# Changing a minibinder against a mycobacterial DUF3060 protein

The target is a DUF3060 domain-containing protein from Mycobacterium.

Target sequence: MHWRTVAGSLATCVVTIAVTPAAPSPAAHAKNGDTHVIGEGIQQTLDCNDATLVVNGTRNYVNALGNCWAVTVMGSGNTIIADSVTHDITVYGYDETVFFHNGAPVLWDRGRELGMVNRLQQVPA

Starting binder: DEDFEEKIKRPYKLFLVAVEDIIERAKKTGDLDQAAEDFKMAVNNFVSQIADLIRAELRKELEEQ

A model of the two together, with the target as the first chain:
Amino acid sequence: MHWRTVAGSLATCVVTIAVTPAAPSPAAHAKNGDTHVIGEGIQQTLDCNDATLVVNGTRNYVNALGNCWAVTVMGSGNTIIADSVTHDITVYGYDETVFFHNGAPVLWDRGRELGMVNRLQQVPA
Amino acid sequence: DEDFEEKIKRPYKLFLVAVEDIIERAKKTGDLDQAAEDFKMAVNNFVSQIADLIRAELRKELEEQ
Repeated sequence: MHWRTVAGSLATCVVTIAVTPAAPSPAAHAKNGDTHVIGEGIQQTLDCNDATLVVNGTRNYVNALGNCWAVTVMGSGNTIIADSVTHDITVYGYDETVFFHNGAPVLWDRGRELGMVNRLQQVPA
Repeated sequence: DEDFEEKIKRPYKLFLVAVEDIIERAKKTGDLDQAAEDFKMAVNNFVSQIADLIRAELRKELEEQ
């Protein structure tokens, strides 16, 4: 399952155009819950707060507390340790490590499909 | 053989797959603004990965002087 952000955009969004004050600005709310870590060598602890964590870059280390709806990882050499992931972990990268303690997410390793190496595993807390 | 040209192919292949997935999601949701944002992230990632590879290659050559 590779389109969790589709659901996050609320596929009904076109119909709904999740919009508000100034009227239909659908993109404004579709992304407000998600957390992005973008960079190189960032070390960060954050609370996913039931949203999607997106890690993009190189050699970042993220400790994701709480529950993540989803985790998407791009780039290379990133390490994510997540307390809980509900829906999916999707990787567009190589040399990535995503460990999670709880949940039963769908694991979609696009790097592995291309012959690259990633480690997506449930590990004890 | 992992010369520089081969190293570049990994981020390139990953970029193409990411774009494919972006297009597939946009077809199903009709959310073109989200697709544009996703595409910008994919491009940024690709450029950053290539830049890292270039820096690593140049650093190696300079250290041999």

All structures and binding outcomes here are predictions from a modeled interface, not measurements.

## Round 1: threonine 29 to methionine, aspartate 52 to serine

Problem: What happens when the binder changes threonine 29 to methionine in its first helix and aspartate 52 to serine in its second?

Solution: Predicted affinity increases, and both changes are kept. Position 29 trades target Val6 for Pro26. Position 52 gives up a hydrogen bond to target Thr58 but no longer holds a negative charge beside target Glu40, which now forms a salt bridge with binder Arg55. Relieved repulsion plausibly helps, though neither change is tested alone.

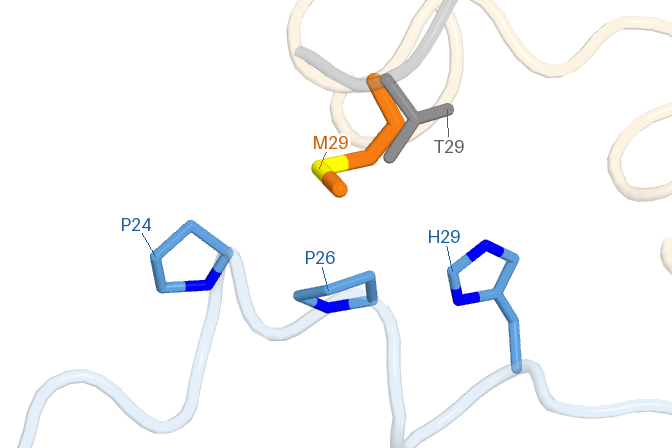
Threonine 29 to methionine near target Pro24, Pro26 and His29, with the old side chain gray, the new one orange and target residues blue. Each close-up shows one of several predicted models, with close polar atoms joined by dashes; the discussion ignores those that don't recur across predictions.

## Round 2: arginine 10 to isoleucine

Problem: How does the first helix take arginine 10 to isoleucine?

Solution: The variant is predicted to bind far worse than the best design so far. Both side chains lie against target Tyr94 and Met116, but the binder shifts. A short, branched residue may be a poor substitute for arginine's long reach.

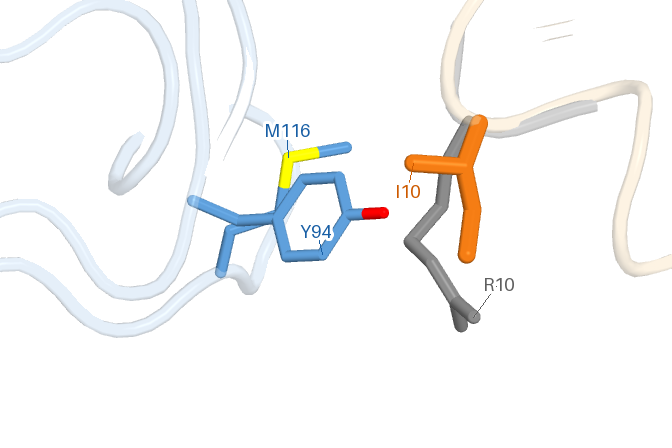
Arginine 10 to isoleucine beside target Tyr94 and Met116.

## Round 3: arginine 10 to lysine, aspartate 31 to leucine

Problem: What about arginine 10 to lysine, with aspartate 31 to leucine in the binder's loop?

Solution: Predicted affinity decreases sharply. Lysine preserves the positive charge and the contacts with target Tyr94 and Met116, while position 31 has no lasting target contact before or after. These contacts do not explain the loss, and either change could be responsible.

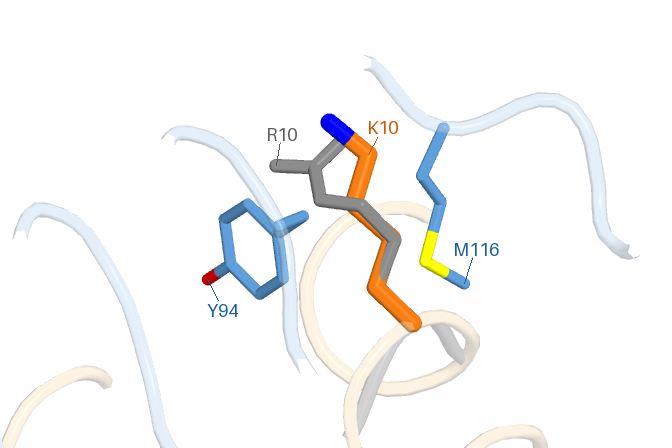
Arginine 10 to lysine beside target Tyr94 and Met116.

## Round 4: leucine 14 to phenylalanine, arginine 25 to lysine

Problem: How do leucine 14 to phenylalanine and arginine 25 to lysine fare in the first helix?

Solution: Together they are predicted to diminish binding greatly. Binder Leu14 nestles among target Tyr92, Gly93, Tyr94, Leu114 and Met116. Phenylalanine exchanges target Tyr94 for Gly111 and the binder moves, suggesting that the ring fits poorly. Position 25 also loses a faint contact with target Tyr92.

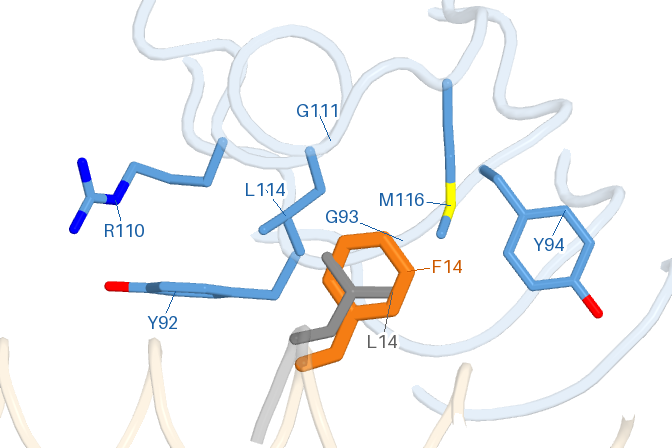
Leucine 14 to phenylalanine among target Tyr92, Tyr94, Gly111, Leu114 and Met116.

## Round 5: aspartate 21 to threonine

Problem: What follows from aspartate 21 to threonine in the first helix?

Solution: Predicted affinity decreases steeply. Binder Asp21 forms a hydrogen bond to target Tyr92 and a salt bridge with target Arg110, and rests against target Trp108. The variant cannot be placed reliably, but threonine is uncharged and probably cannot sustain that network.

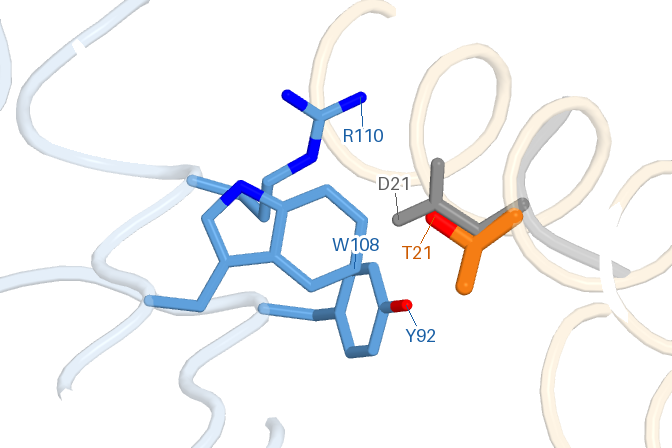
Aspartate 21 to threonine, overlaid on the earlier pose near target Tyr92, Trp108 and Arg110.

## Round 6: aspartate 31 to valine

Problem: Does aspartate 31 to valine in the loop make a difference?

Solution: This design is predicted to bind much worse. Binder Asp31 has no stable partner on the target, and the variant's placement is uncertain, so contacts offer no explanation. Both hydrophobic replacements tried here accompany large losses, perhaps because aspartate supports the turn between the helices.

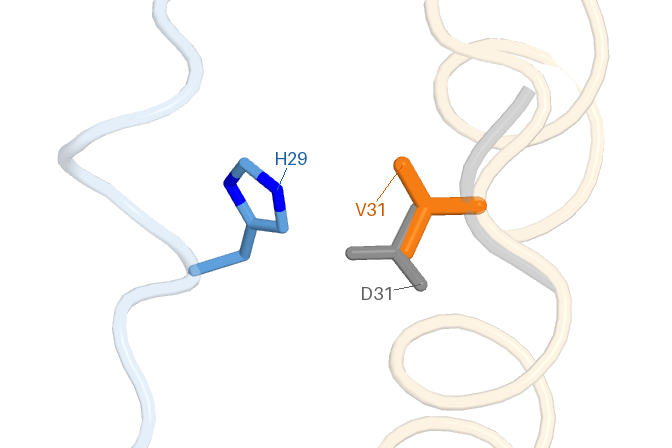
Aspartate 31 to valine, overlaid on the earlier pose near target His29.

## Round 7: glutamine 34 to arginine, glutamine 49 to methionine

Problem: What do glutamine 34 to arginine and glutamine 49 to methionine do in the second helix?

Solution: They are predicted to diminish binding. Position 34 swaps contact with target Lys31 for a salt bridge with target Asp34. Position 49 reaches target Tyr94 but forfeits hydrogen bonds to target Thr58 and Ser76. The binder shifts, and its Arg10 leaves target Tyr94 and Met116. The losses appear to outweigh the new charge pair.

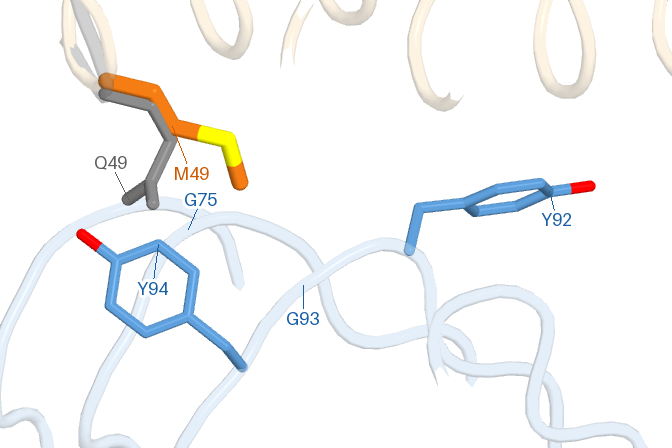
Glutamine 49 to methionine near target Gly75, Tyr92, Gly93 and Tyr94.

## Round 8: arginine 10 to tyrosine, valine 17 to glycine

Problem: Where do arginine 10 to tyrosine and valine 17 to glycine, both in the first helix, take the design?

Solution: Predicted affinity decreases greatly, and no dependable bound arrangement emerges. Binder Arg10 ordinarily meets target Tyr94 and Met116, while binder Val17 touches target Tyr92, Arg110 and Leu114. Glycine removes that side chain and tends to loosen helices, although the tyrosine may also contribute.

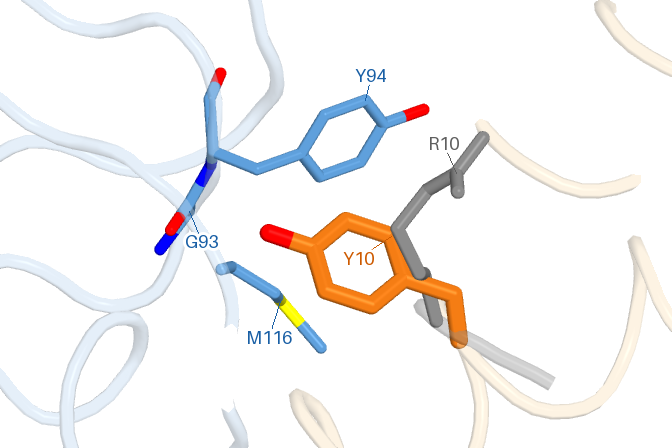
Arginine 10 to tyrosine, overlaid on the earlier pose near target Gly93, Tyr94 and Met116.

## Round 9: glutamine 34 to arginine, alanine 56 to glutamate

Problem: What if glutamine 34 to arginine comes with alanine 56 to glutamate, farther along the second helix?

Solution: The pair is predicted to boost binding and is carried forward. Binder Arg34 again bridges to target Asp34, and touches target His29 in place of Lys31. Position 56 remains without a steady target partner. Binder Gln49, retained this time, adds a hydrogen bond to the backbone of target Gly57. The salt bridge may help, but its effect is not isolated.

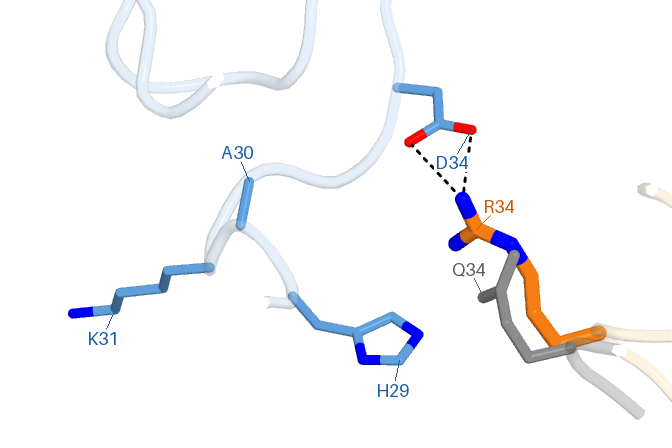
Glutamine 34 to arginine near target His29, Lys31 and Asp34.

## Round 10: alanine 18 to glutamine, glutamate 20 to tyrosine

Problem: How does the first helix respond to alanine 18 to glutamine and glutamate 20 to tyrosine?

Solution: The variant is predicted to bind worse than the best design so far. Position 18 keeps target Tyr92 and adds Met74, while either residue at position 20 only grazes target Arg110. The contacts leave this decline unexplained.

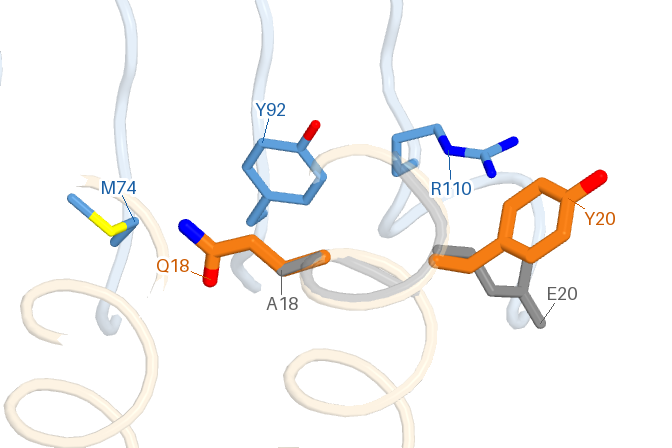
Alanine 18 to glutamine and glutamate 20 to tyrosine near target Met74, Tyr92 and Arg110.

## Round 11: leucine 14 to alanine, aspartate 21 to threonine

Problem: What comes of combining leucine 14 to alanine with aspartate 21 to threonine?

Solution: Predicted affinity decreases sharply. Of leucine's partners, alanine retains only target Tyr94. Threonine still touches target Tyr92 and Arg110, but without the hydrogen bond or salt bridge. The binder repositions, plausibly because both a hydrophobic and a polar anchor are weakened.

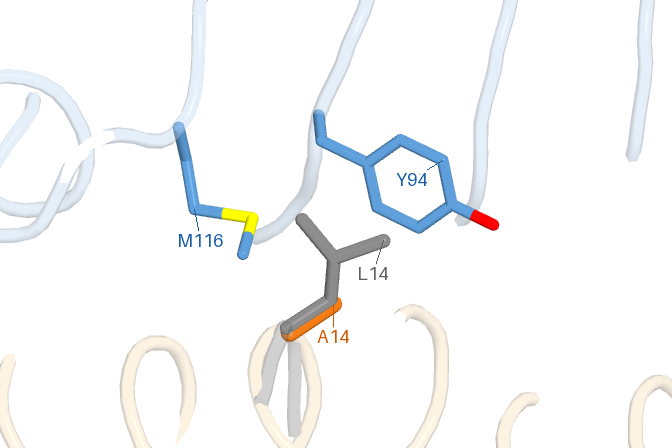
Leucine 14 to alanine near target Tyr94 and Met116.

## Round 12: glutamate 20 to threonine, arginine 34 to histidine

Problem: How do glutamate 20 to threonine and arginine 34 to histidine compare with the best design so far?

Solution: They are predicted to diminish binding. Position 20 loses its glancing contact with target Arg110, and position 34 lets go of target His29 and Asp34. Histidine is shorter than arginine and mostly neutral, so the missing salt bridge is a possible cause.

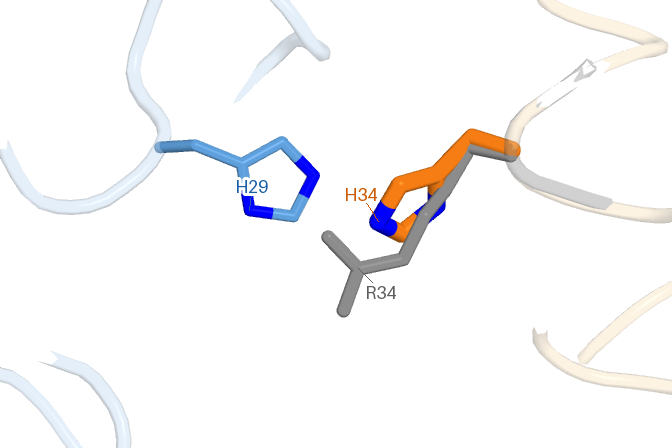
Arginine 34 to histidine near target His29.

## Round 13: leucine 14 to phenylalanine

Problem: What does leucine 14 to phenylalanine do alone?

Solution: The design is predicted to bind far worse. The ring again trades target Tyr94 for Gly111, and binder Val17, Met29 and Met41 lose contact with target Leu114, Pro26 and Met74, respectively. This isolates the change and suggests that the site selects for shape as well as hydrophobicity.

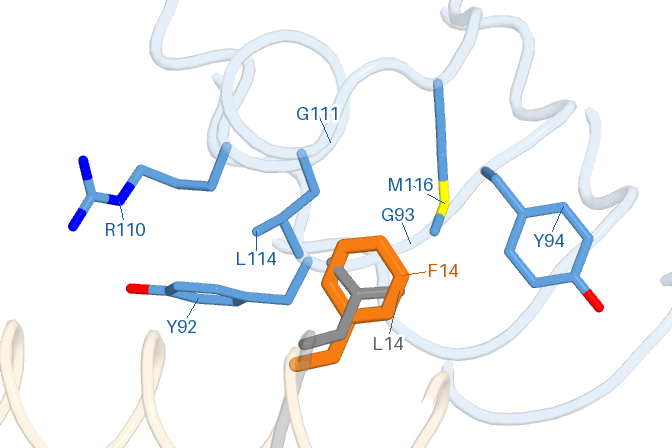
Leucine 14 to phenylalanine among target Tyr92, Tyr94, Gly111, Leu114 and Met116.

## Round 14: proline 11 to glutamine, alanine 42 to glycine

Problem: What about proline 11 to glutamine in the first helix and alanine 42 to glycine in the second?

Solution: Predicted affinity decreases steeply. Position 11 brushes target Tyr94 either way, position 42 loses a marginal contact with target Met74, and binder Met29 leaves target Pro26. These small differences hardly explain the result, so altered helix shape or stability may be involved.

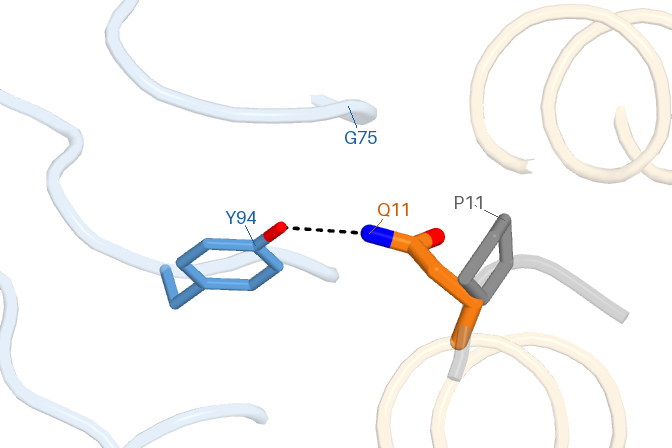
Proline 11 to glutamine near target Gly75 and Tyr94.

## Round 15: glutamine 49 to methionine

Problem: How does glutamine 49 to methionine fare by itself?

Solution: It is predicted to diminish binding greatly. Methionine lies against target Gly75 and Tyr94 but cannot reproduce glutamine's hydrogen bonds to target Thr58, Ser76 and the Gly57 backbone. This patch appears to need a polar partner, which also fits round 7.

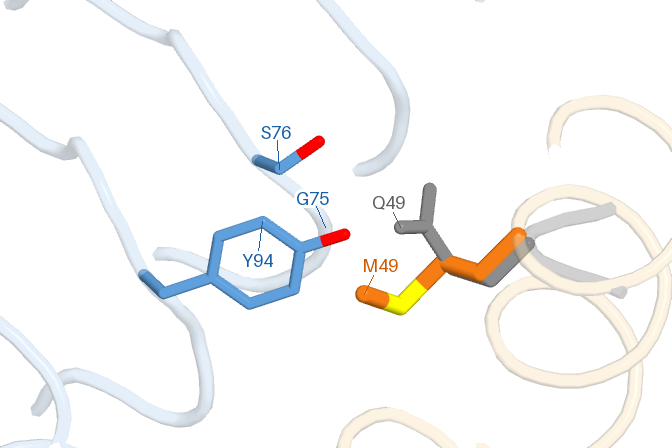
Glutamine 49 to methionine near target Gly75, Ser76 and Tyr94.

## Round 16: alanine 18 to arginine

Problem: What is the effect of alanine 18 to arginine in the first helix?

Solution: The variant is predicted to bind better, and the change is kept. Arginine maintains alanine's contact with target Tyr92 and adds a hydrogen bond to it. Binder Met41 moves from target Met74 to Ile38, and binder Asn45 now hydrogen-bonds to target Asn56 and the Met74 backbone instead of the Gly75 backbone. The bond to target Tyr92, which glutamine lacks in round 10, may underlie the gain.

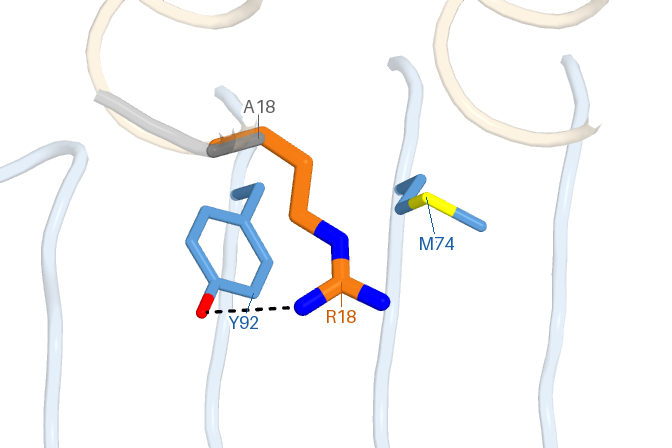
Alanine 18 to arginine near target Met74 and Tyr92.

## What this target wants from a binder

The best design overall comes from round 16 and is predicted to bind far better than the start. It carries threonine 29 to methionine, aspartate 52 to serine, glutamine 34 to arginine, alanine 56 to glutamate and alanine 18 to arginine.

Final binder: DEDFEEKIKRPYKLFLVRVEDIIERAKKMGDLDRAAEDFKMAVNNFVSQIASLIREELRKELEEQ

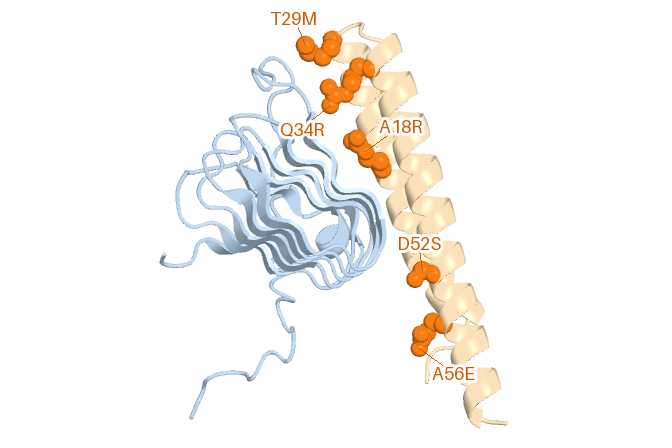
The final complex, with the target pale blue, the binder pale orange and side chains that differ from the start as orange spheres.

On the binder's first helix, the predictions favor aliphatic Leu14 and Val17 against the surface around target Tyr92 and Leu114. Charged residues flank them: binder Arg10 lies along target Tyr94 and Met116, binder Arg18 and Asp21 hydrogen-bond to target Tyr92, and Asp21 also pairs with target Arg110.

On the second helix, they favor the amides of Asn45 and Gln49 for the polar patch around target Asn56, Thr58 and Ser76. Positive binder residues Arg34 and Arg55 complement target Asp34 and Glu40, although the evidence comes from paired changes.

The predictions disfavor phenylalanine at binder position 14, isoleucine at 10, threonine at 21 and methionine at 49. Paired changes suggest, less firmly, avoiding glycine within the helices and negative charge beside target Glu40. They also favor keeping the loop's Asp31, even though it makes no lasting contact with the target.